Target, an NAD(P)H-dependent oxidoreductase from Gammaproteobacteria: MADAVQRGAIRSGDGEVKVTSLFAAQAGPLDLIRSDAVIFATPENFGYLSGAMKDFLDRVFYPCQGRLEGMPYSVVIGAGNDGSGALKALRRIVRGLALHEVQEAIICQGRLEAETIERCEELGETMSAGLAMGVF

Starting binder, an 88-residue minibinder: QNLNLDKFLSLDLSIQVMLLQLIQVMANAVATGSLAAPKEKVKEILEEAERRRLSPEDVQIIKEIIGDLLFLFFRGVHRYRRRRRRRQ

Co-folded model of the target and the binder:
């Protein structure tokens, strides 16, 4: 899922948008503060965020609080079930950071089908184009 | 995300017309997948919003609508390419 998002964002950015992919364990507060937008990619584990994503959000919340207002974000989730627990958990935390969800979240339930890969590419393309056009 | 008709109808009429023109420009661009013409139209819309001194709230509504249209554009491009390869 994350690779498809990255491919779309790079293709649509047309050299105007720098795209960086980081594992949650390797990312910190400055990675968000210095970004114009973020796309969260997480599995749903036991009805919740991955431990790595939750740890990332815990580490960045207070250092970033008040500094990211209105930053566009989108979400992709890989789940064995409906993914709603992970999505709800993520939205609650990022609401505290005043981030703005700019696209419908993608939840991949079960096996990653070609249509879902396409939707992830579209999400990346849309984010990058929106930033380049000044609408996000 | 769904297009919000109530928000669209709340906008200045000239902006509504320009957004409808953007829809047509994007539909015409689906076959090529090029954002050149849509990008120029978006620039025109945002410049018109500035000239009319629209409220920050109205500007945000405009940007949200354009974002939704961008999503539909890319979805259309991918559907067009898939249909050309597999069904035509």
């Amino acid at each position: 899922m994350a690779d498809a998002v990255q491919r779309g964002a790079i293709r649509s950015g047309d050299g105007e948008v720098k795209v960086t992919s980081l594992f949650a364990a390797q990312a910190g507060p400055l990675d968000l503060i210095r970004s114009d937008a973020v796309i969260f990619a997480t599995p749903e584990n036991f009805g919740y965020l991955s431990g790595a994503m939750k740890d990332f959000l815990d580490r960045v919340f207070y250092p970033c609080q008040g500094r990211l207002e209105g930053m566009p974000y989108s979400v992709v989730i890989g789940a064995g079930n409906d993914g709603s627990g992970a999505l709800k958990a993520l939205r609650r935390i990022v609401r505290g950071l005043a981030l703005h969800e700019v696209q419908e979240a993608i939840i991949c339930q079960g096996r990653l089908e070609a249509e879902t890969i396409e939707r992830c590419e579209e999400l990346g393309e849309t984010m990058s184009a929106g930033l380049a056009m000044g609408v996000f | 995300q769904n297009l919000n008709l109530d928000k669209f109808l709340s906008l200045d009429l000239s902006i509504q017309v320009m957004l409808l023109q953007l829809i047509q420009v994007m539909a015409n661009a689906v076959a090529t997948g090029s954002l050149a013409a849509p990008k120029e139209k978006v620039k025109e819309i945002l410049e018109e919003a500035e000239r009319r001194r629209l409220s920050p709230e109205d500007v945000q509504i405009i940007k949200e609508i354009i974002g939704d249209l961008l999503f539909l554009f890319f979805r259309g491009v991918h559907r067009y390419r898939r249909r050309r390869r597999r069904r035509q």

The site is largely helical. The target's Glu118, Glu122 and Glu125 form an acidic stretch, followed by Thr126 and the nonpolar Ala129, Met133 and Val135, with Glu16 on a nearby loop. The binder meets this surface mainly through helices 3 and 4. All structures and effects on binding here are computational calls from a structure prediction model, not measurements.

Mutations are always in the binder, and each mutant is built on and compared with the incumbent, the best design so far.

What happens with p.Gln1Asp, p.Leu70Trp, p.Phe71His and p.Phe74Lys together?

Result: The mutant scores far below the starting design and cannot be placed reliably on the target. In helix 4, Leu70 originally rests against the target's Ala129 and Met133, and Phe74 covers Ser12, Glu125, Thr126 and Ala129. A bulky tryptophan and a charged lysine may suit this patch poorly, though no mutation is isolated.

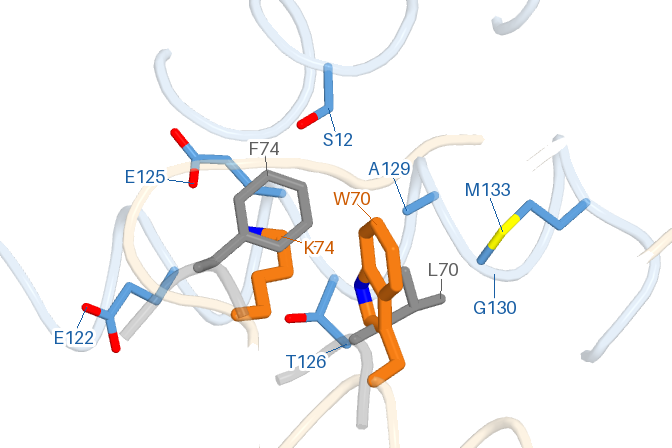
The sites of p.Phe74Lys and p.Leu70Trp near Thr126, Ala129 and Met133, with old side chains gray, new ones orange and target residues blue. Each close-up shows one of several predicted models, with close polar atoms joined by dashes; a bond that most other predictions lack is treated as absent in the text.

How does p.Phe71Ala fare alone?

Result: It is predicted to boost binding and becomes the incumbent. Phe71 only grazes the target's Gln103, Glu122 and Thr126, and alanine just brushes Thr126. Removing an underused ring may let helix 4 settle better, even though the binder's Gln1 loses its packing with Gln103 and its hydrogen bond to Glu104.

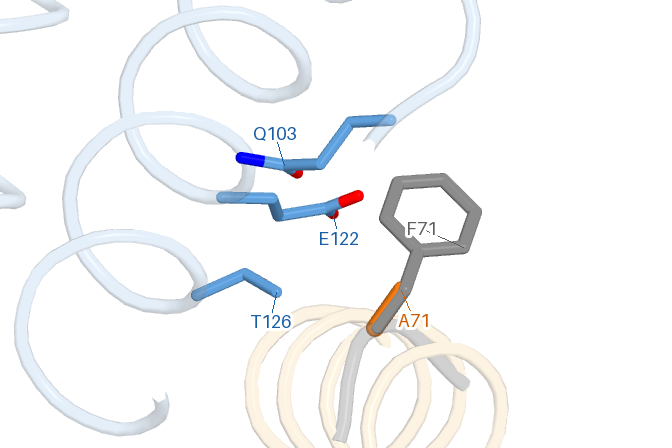
Here p.Phe71Ala appears beside Gln103, Glu122 and Thr126.

What about p.Leu35Phe, p.Lys39Arg, p.Val42Arg and p.Arg75Gln?

Result: Predicted binding diminishes sharply, and no dependable complex emerges. The incumbent's Leu35, Lys39 and Val42, all in helix 3, gather around the target's Met133. Extra bulk and charge could disrupt that nonpolar cluster.

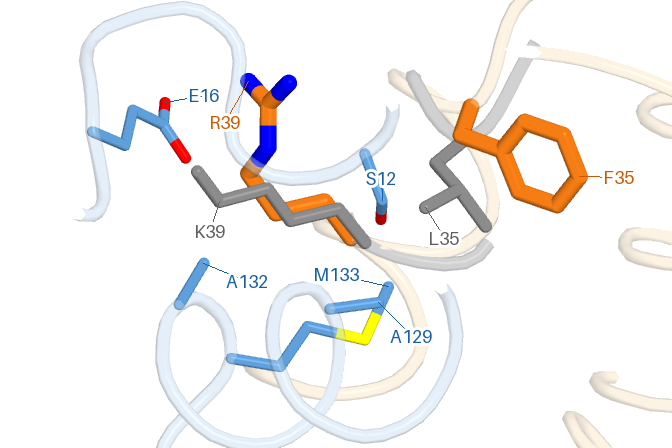
The mutations p.Lys39Arg and p.Leu35Phe are overlaid on the incumbent's pose near Glu16 and Met133.

Where do p.Leu35Ala, p.Leu46Arg, p.Ala71Tyr and p.Arg75Asp lead?

Result: This mutant scores far below the incumbent, with its position on the target uncertain. Alanine shortens a side chain that reaches the target's Met133, while aspartate puts negative charge where Arg75 lies against Glu122. Either might contribute.

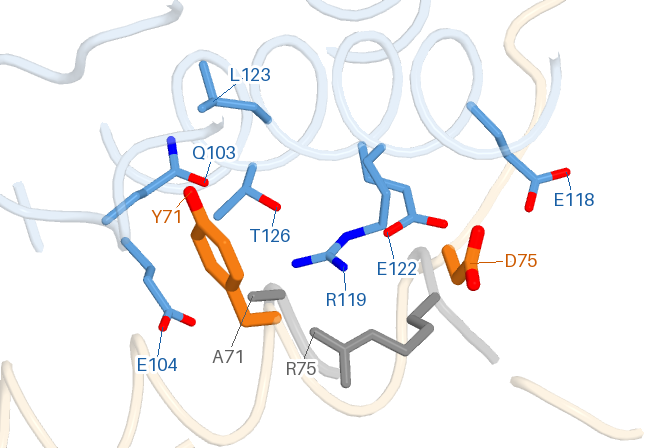
The mutations p.Arg75Asp and p.Ala71Tyr are overlaid on the incumbent's pose near Arg119, Glu122 and Thr126.

What do p.Glu64Leu, p.Gly67Leu, p.Ala71Tyr and p.Arg75His do to helix 4?

Result: They are predicted to diminish binding greatly. Yet Leu67 reaches the target's Val102, Val135 and Phe136, and both Tyr71 and His75 hydrogen-bond to Glu122. Meanwhile, the binder's Ile66 loses Val135, and Phe74 trades Glu122 for Ser12. Larger side chains at 67 and 71 may push the helix out of place.

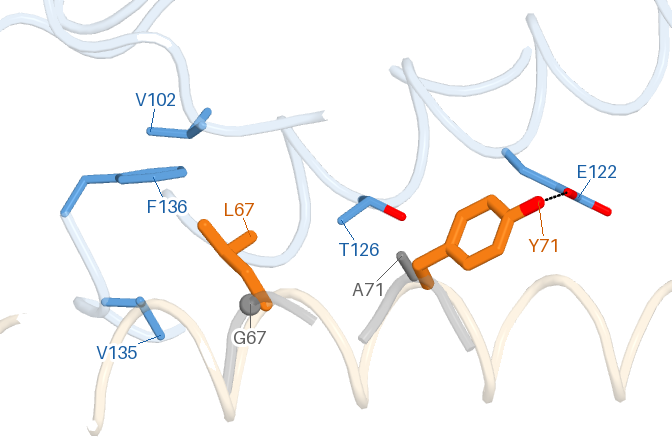
The view shows p.Gly67Leu and p.Ala71Tyr with Val102, Glu122, Val135 and Phe136.

What does p.Lys39Arg do by itself?

Result: It scores level with the incumbent and is not kept. Like lysine, arginine forms a salt bridge with the target's Glu16 and leans on Met133. Both offer a long stem with a positive tip.

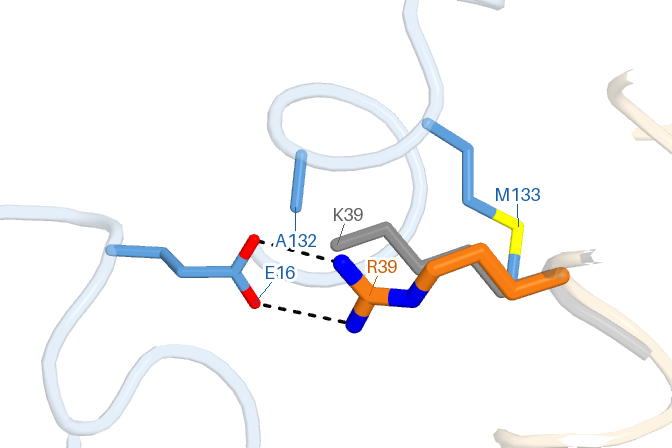
Here p.Lys39Arg is drawn with Glu16, Ala132 and Met133.

How do p.Val42Leu, p.Lys63Arg, p.Leu70Thr and p.Ala71Ile fare?

Result: The combination scores far below the incumbent and yields no trustworthy arrangement. Threonine is shorter and more polar than Leu70, so it may cover the target's Ala129 and Met133 poorly. Threonine and isoleucine also branch near the backbone, which helices tend to disfavor.

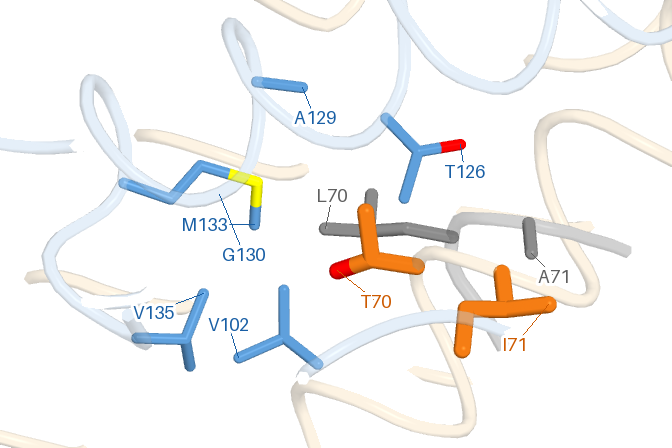
The sites of p.Leu70Thr and p.Ala71Ile appear with Thr126, Ala129 and Met133.

What follows from p.Leu20Thr, p.Lys39Arg, p.Ile65Leu and p.Leu72Met?

Result: Together they are predicted to boost binding, and all four pass into the new incumbent. Arg39 keeps lysine's contacts with the target's Glu16 and Met133. Position 20 in helix 2 and positions 65 and 72 in helix 4 make no lasting target contact before or after. Since p.Lys39Arg alone is neutral, the others probably matter, perhaps through the binder's own packing, but the contacts do not explain the gain.

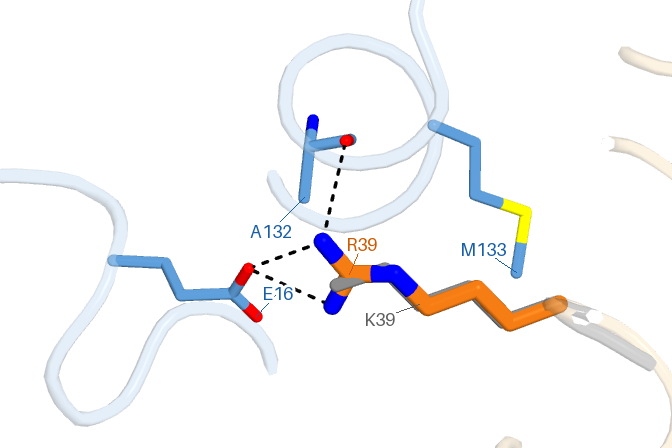
The close-up shows p.Lys39Arg beside Glu16, Ala132 and Met133.

What about p.Val17Ile, p.Val25Ile, p.Leu46Phe and p.Ala71Asn?

Result: The mutant scores below the incumbent. Positions 17 and 25 stay off the interface. Phe46 sits against the target's Val135, which leucine only skims, and Asn71 hydrogen-bonds to Thr126. These added contacts leave the decline unexplained.

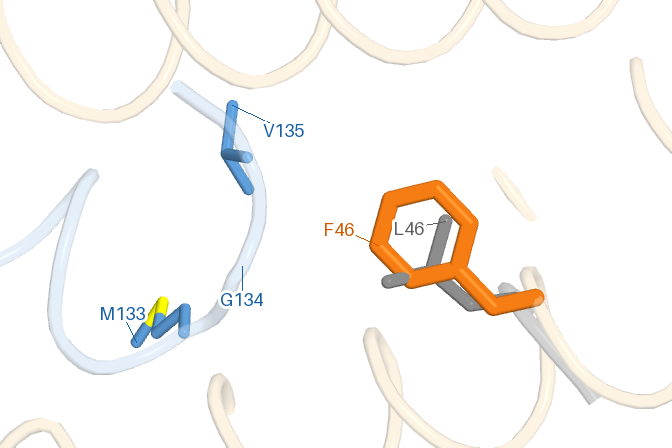
Here p.Leu46Phe is shown with Met133, Gly134 and Val135.

How does the binder respond to p.Leu46Asn, p.Glu64Arg, p.Leu70Ile and p.Arg75Met?

Result: Its predicted binding diminishes steeply. The incumbent's Arg75 forms a salt bridge with the target's Glu122, which uncharged methionine merely brushes. Ile70 keeps Met133 but exchanges Ala129 for Thr126, and the binder's Leu35 loses Met133. Positions 46 and 64 remain peripheral. The lost charge pair and the shifted packing may both count.

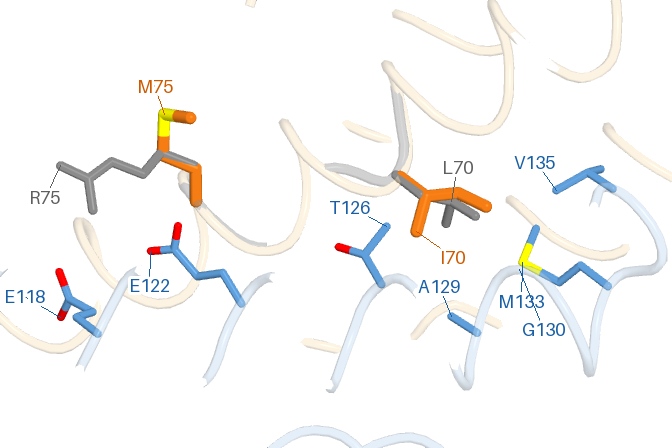
The view shows p.Leu70Ile and p.Arg75Met with Glu122, Thr126, Ala129 and Met133.

What comes of p.Leu35Arg, p.Lys63Glu, p.Leu70Tyr and p.Arg75Leu?

Result: The mutant scores far below the incumbent, and its placement is unresolved. Both leucines that meet the target's Met133 give way to larger, more polar residues. The charge beside Val135 is also reversed, and leucine cannot form a salt bridge with Glu122, so several causes are plausible.

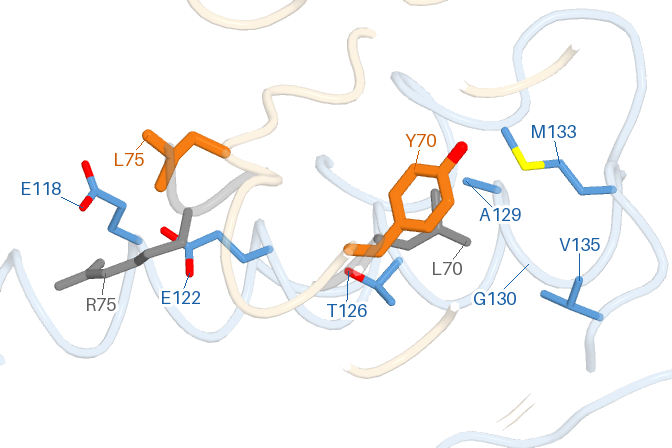
The mutations p.Arg75Leu and p.Leu70Tyr are overlaid on the incumbent's pose near Glu122, Ala129 and Met133.

What is the effect of p.Pro38Ile in helix 3?

Result: Predicted binding is essentially unchanged, so proline stays. Isoleucine makes fuller contact with the target's Met133, but that residue may already be covered well enough.

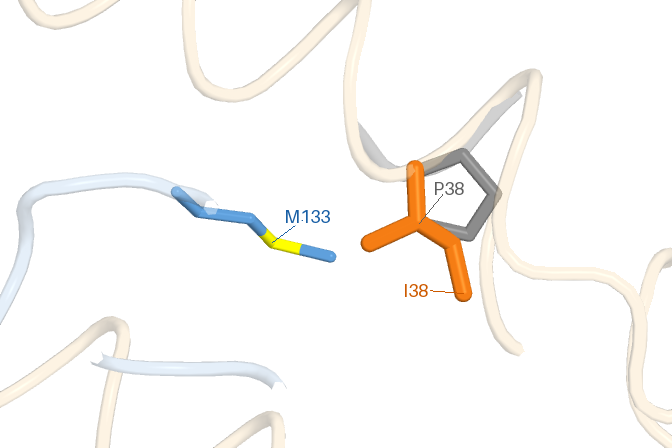
Here p.Pro38Ile is drawn next to Met133.

What happens with p.Gln1Asn, p.Lys63Arg, p.Ile66Leu and p.Phe74Met?

Result: The set is predicted to diminish binding greatly. Met74 keeps the target's Glu125 and Thr126 but loses Glu122 and Ala129, and the binder's Leu35 slips off Met133. Leu66 still meets Val135, Arg63 gains backbone hydrogen bonds to Gly134 and Val135, and position 1 loses only a faint contact. A flexible methionine may be a poor substitute for the broad ring, though it is not tested alone.

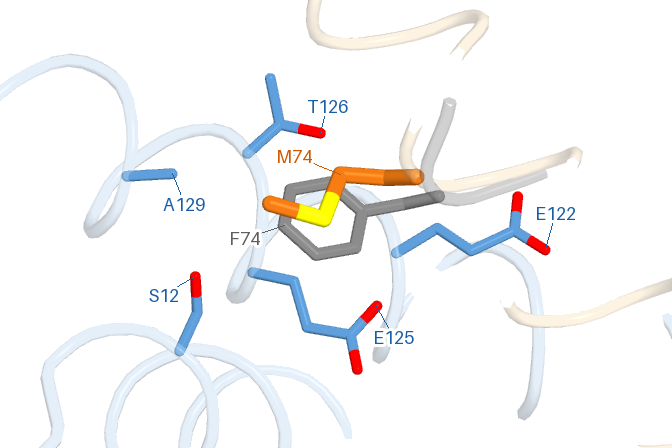
The close-up shows p.Phe74Met with Glu122, Glu125, Thr126 and Ala129.

How does the charge reversal p.Arg83Glu fare?

Result: It scores about even with the incumbent and is set aside. Neither side chain at this helix 4 position engages the target steadily, which probably explains the indifference.

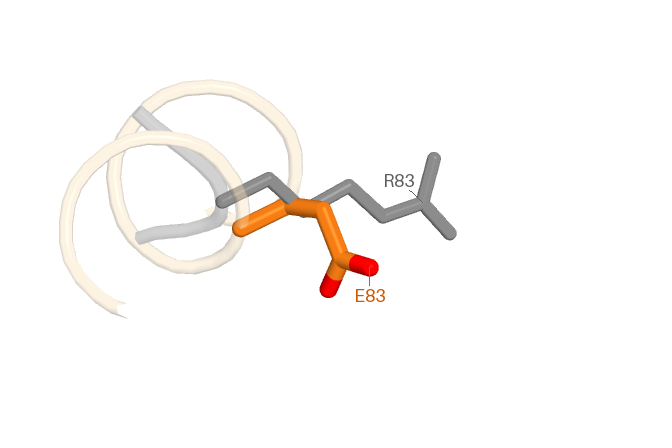
Here p.Arg83Glu is shown, with no target residue close enough to draw.

What do p.Pro38Ile, p.Arg39Asp, p.Lys63Arg and p.Leu70Pro do together?

Result: They score far below the incumbent, leaving no credible bound arrangement. As p.Pro38Ile is neutral alone, suspicion falls elsewhere. Aspartate could repel the target's Glu16, and proline could kink helix 4 where it meets Ala129 and Met133.

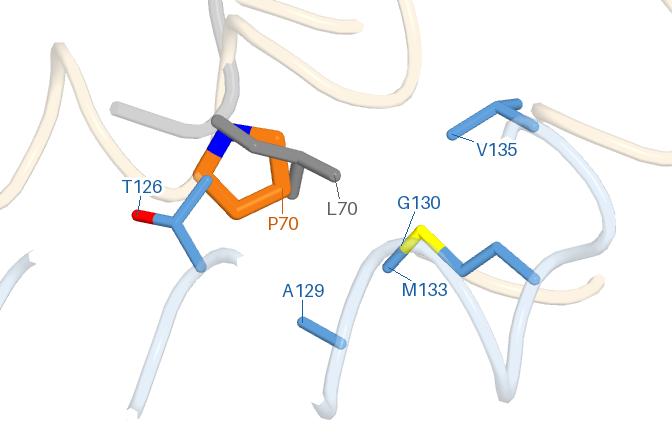
The mutation p.Leu70Pro is overlaid on the incumbent's pose near Ala129, Met133 and Val135.

What about p.Leu35Phe, p.Arg39Ala, p.Lys63Tyr and p.Ala71Thr?

Result: Predicted binding diminishes markedly, and the binder finds no well-defined position. Alanine cannot supply the salt bridge to the target's Glu16, and the new rings may crowd Met133 and Val135. These effects cannot be separated.

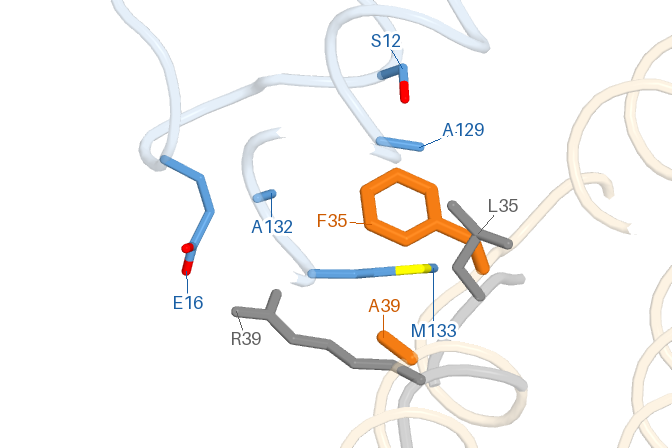
The sites of p.Leu35Phe and p.Arg39Ala appear with Glu16, Ala132 and Met133.

What does p.Asn28Ala do in helix 2?

Result: It scores much the same as the incumbent and is not adopted. Alanine generally favors helices, but neither residue makes lasting contact with the target.

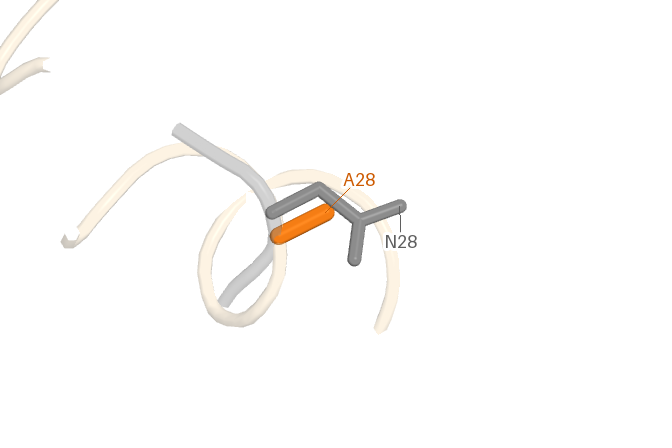
Here p.Asn28Ala is shown, with no target residue within drawing range.

The best design overall carries p.Leu20Thr, p.Lys39Arg, p.Ile65Leu, p.Phe71Ala and p.Leu72Met. It scores far above the start, and its interface is predicted with confidence.

Final sequence: QNLNLDKFLSLDLSIQVMLTQLIQVMANAVATGSLAAPREKVKEILEEAERRRLSPEDVQIIKELIGDLLAMFFRGVHRYRRRRRRRQ

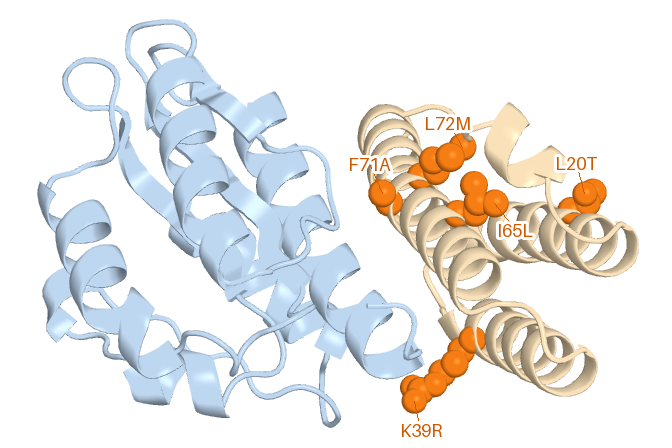
The whole final complex shows the target in pale blue, the binder in pale orange and side chains that differ from the start as orange spheres.

For this target, the predictions favor aliphatic side chains around Met133, supplied by the binder's Leu35, Val42 and Leu70, with Ile66 and Lys63 against Val135. They favor a broad ring at 74, spanning the target's Glu122, Glu125, Thr126 and Ala129, and small alanine over phenylalanine at 71.

Polar partners flank this core. Lysine or arginine at binder position 39 pairs with the target's Glu16, Arg75 with Glu122, and Arg82 with Glu118. The binder's His78 hydrogen-bonds to Glu125 and Gln60 to His100, though positions 60, 78 and 82 are never varied.

The predictions argue against replacing Leu35, Leu70 or Phe74, enlarging Ala71, or removing the positive charge at 39 or 75. These cautions come from combined mutations, so individual costs are uncertain. Extra contacts alone do not ensure better predicted binding.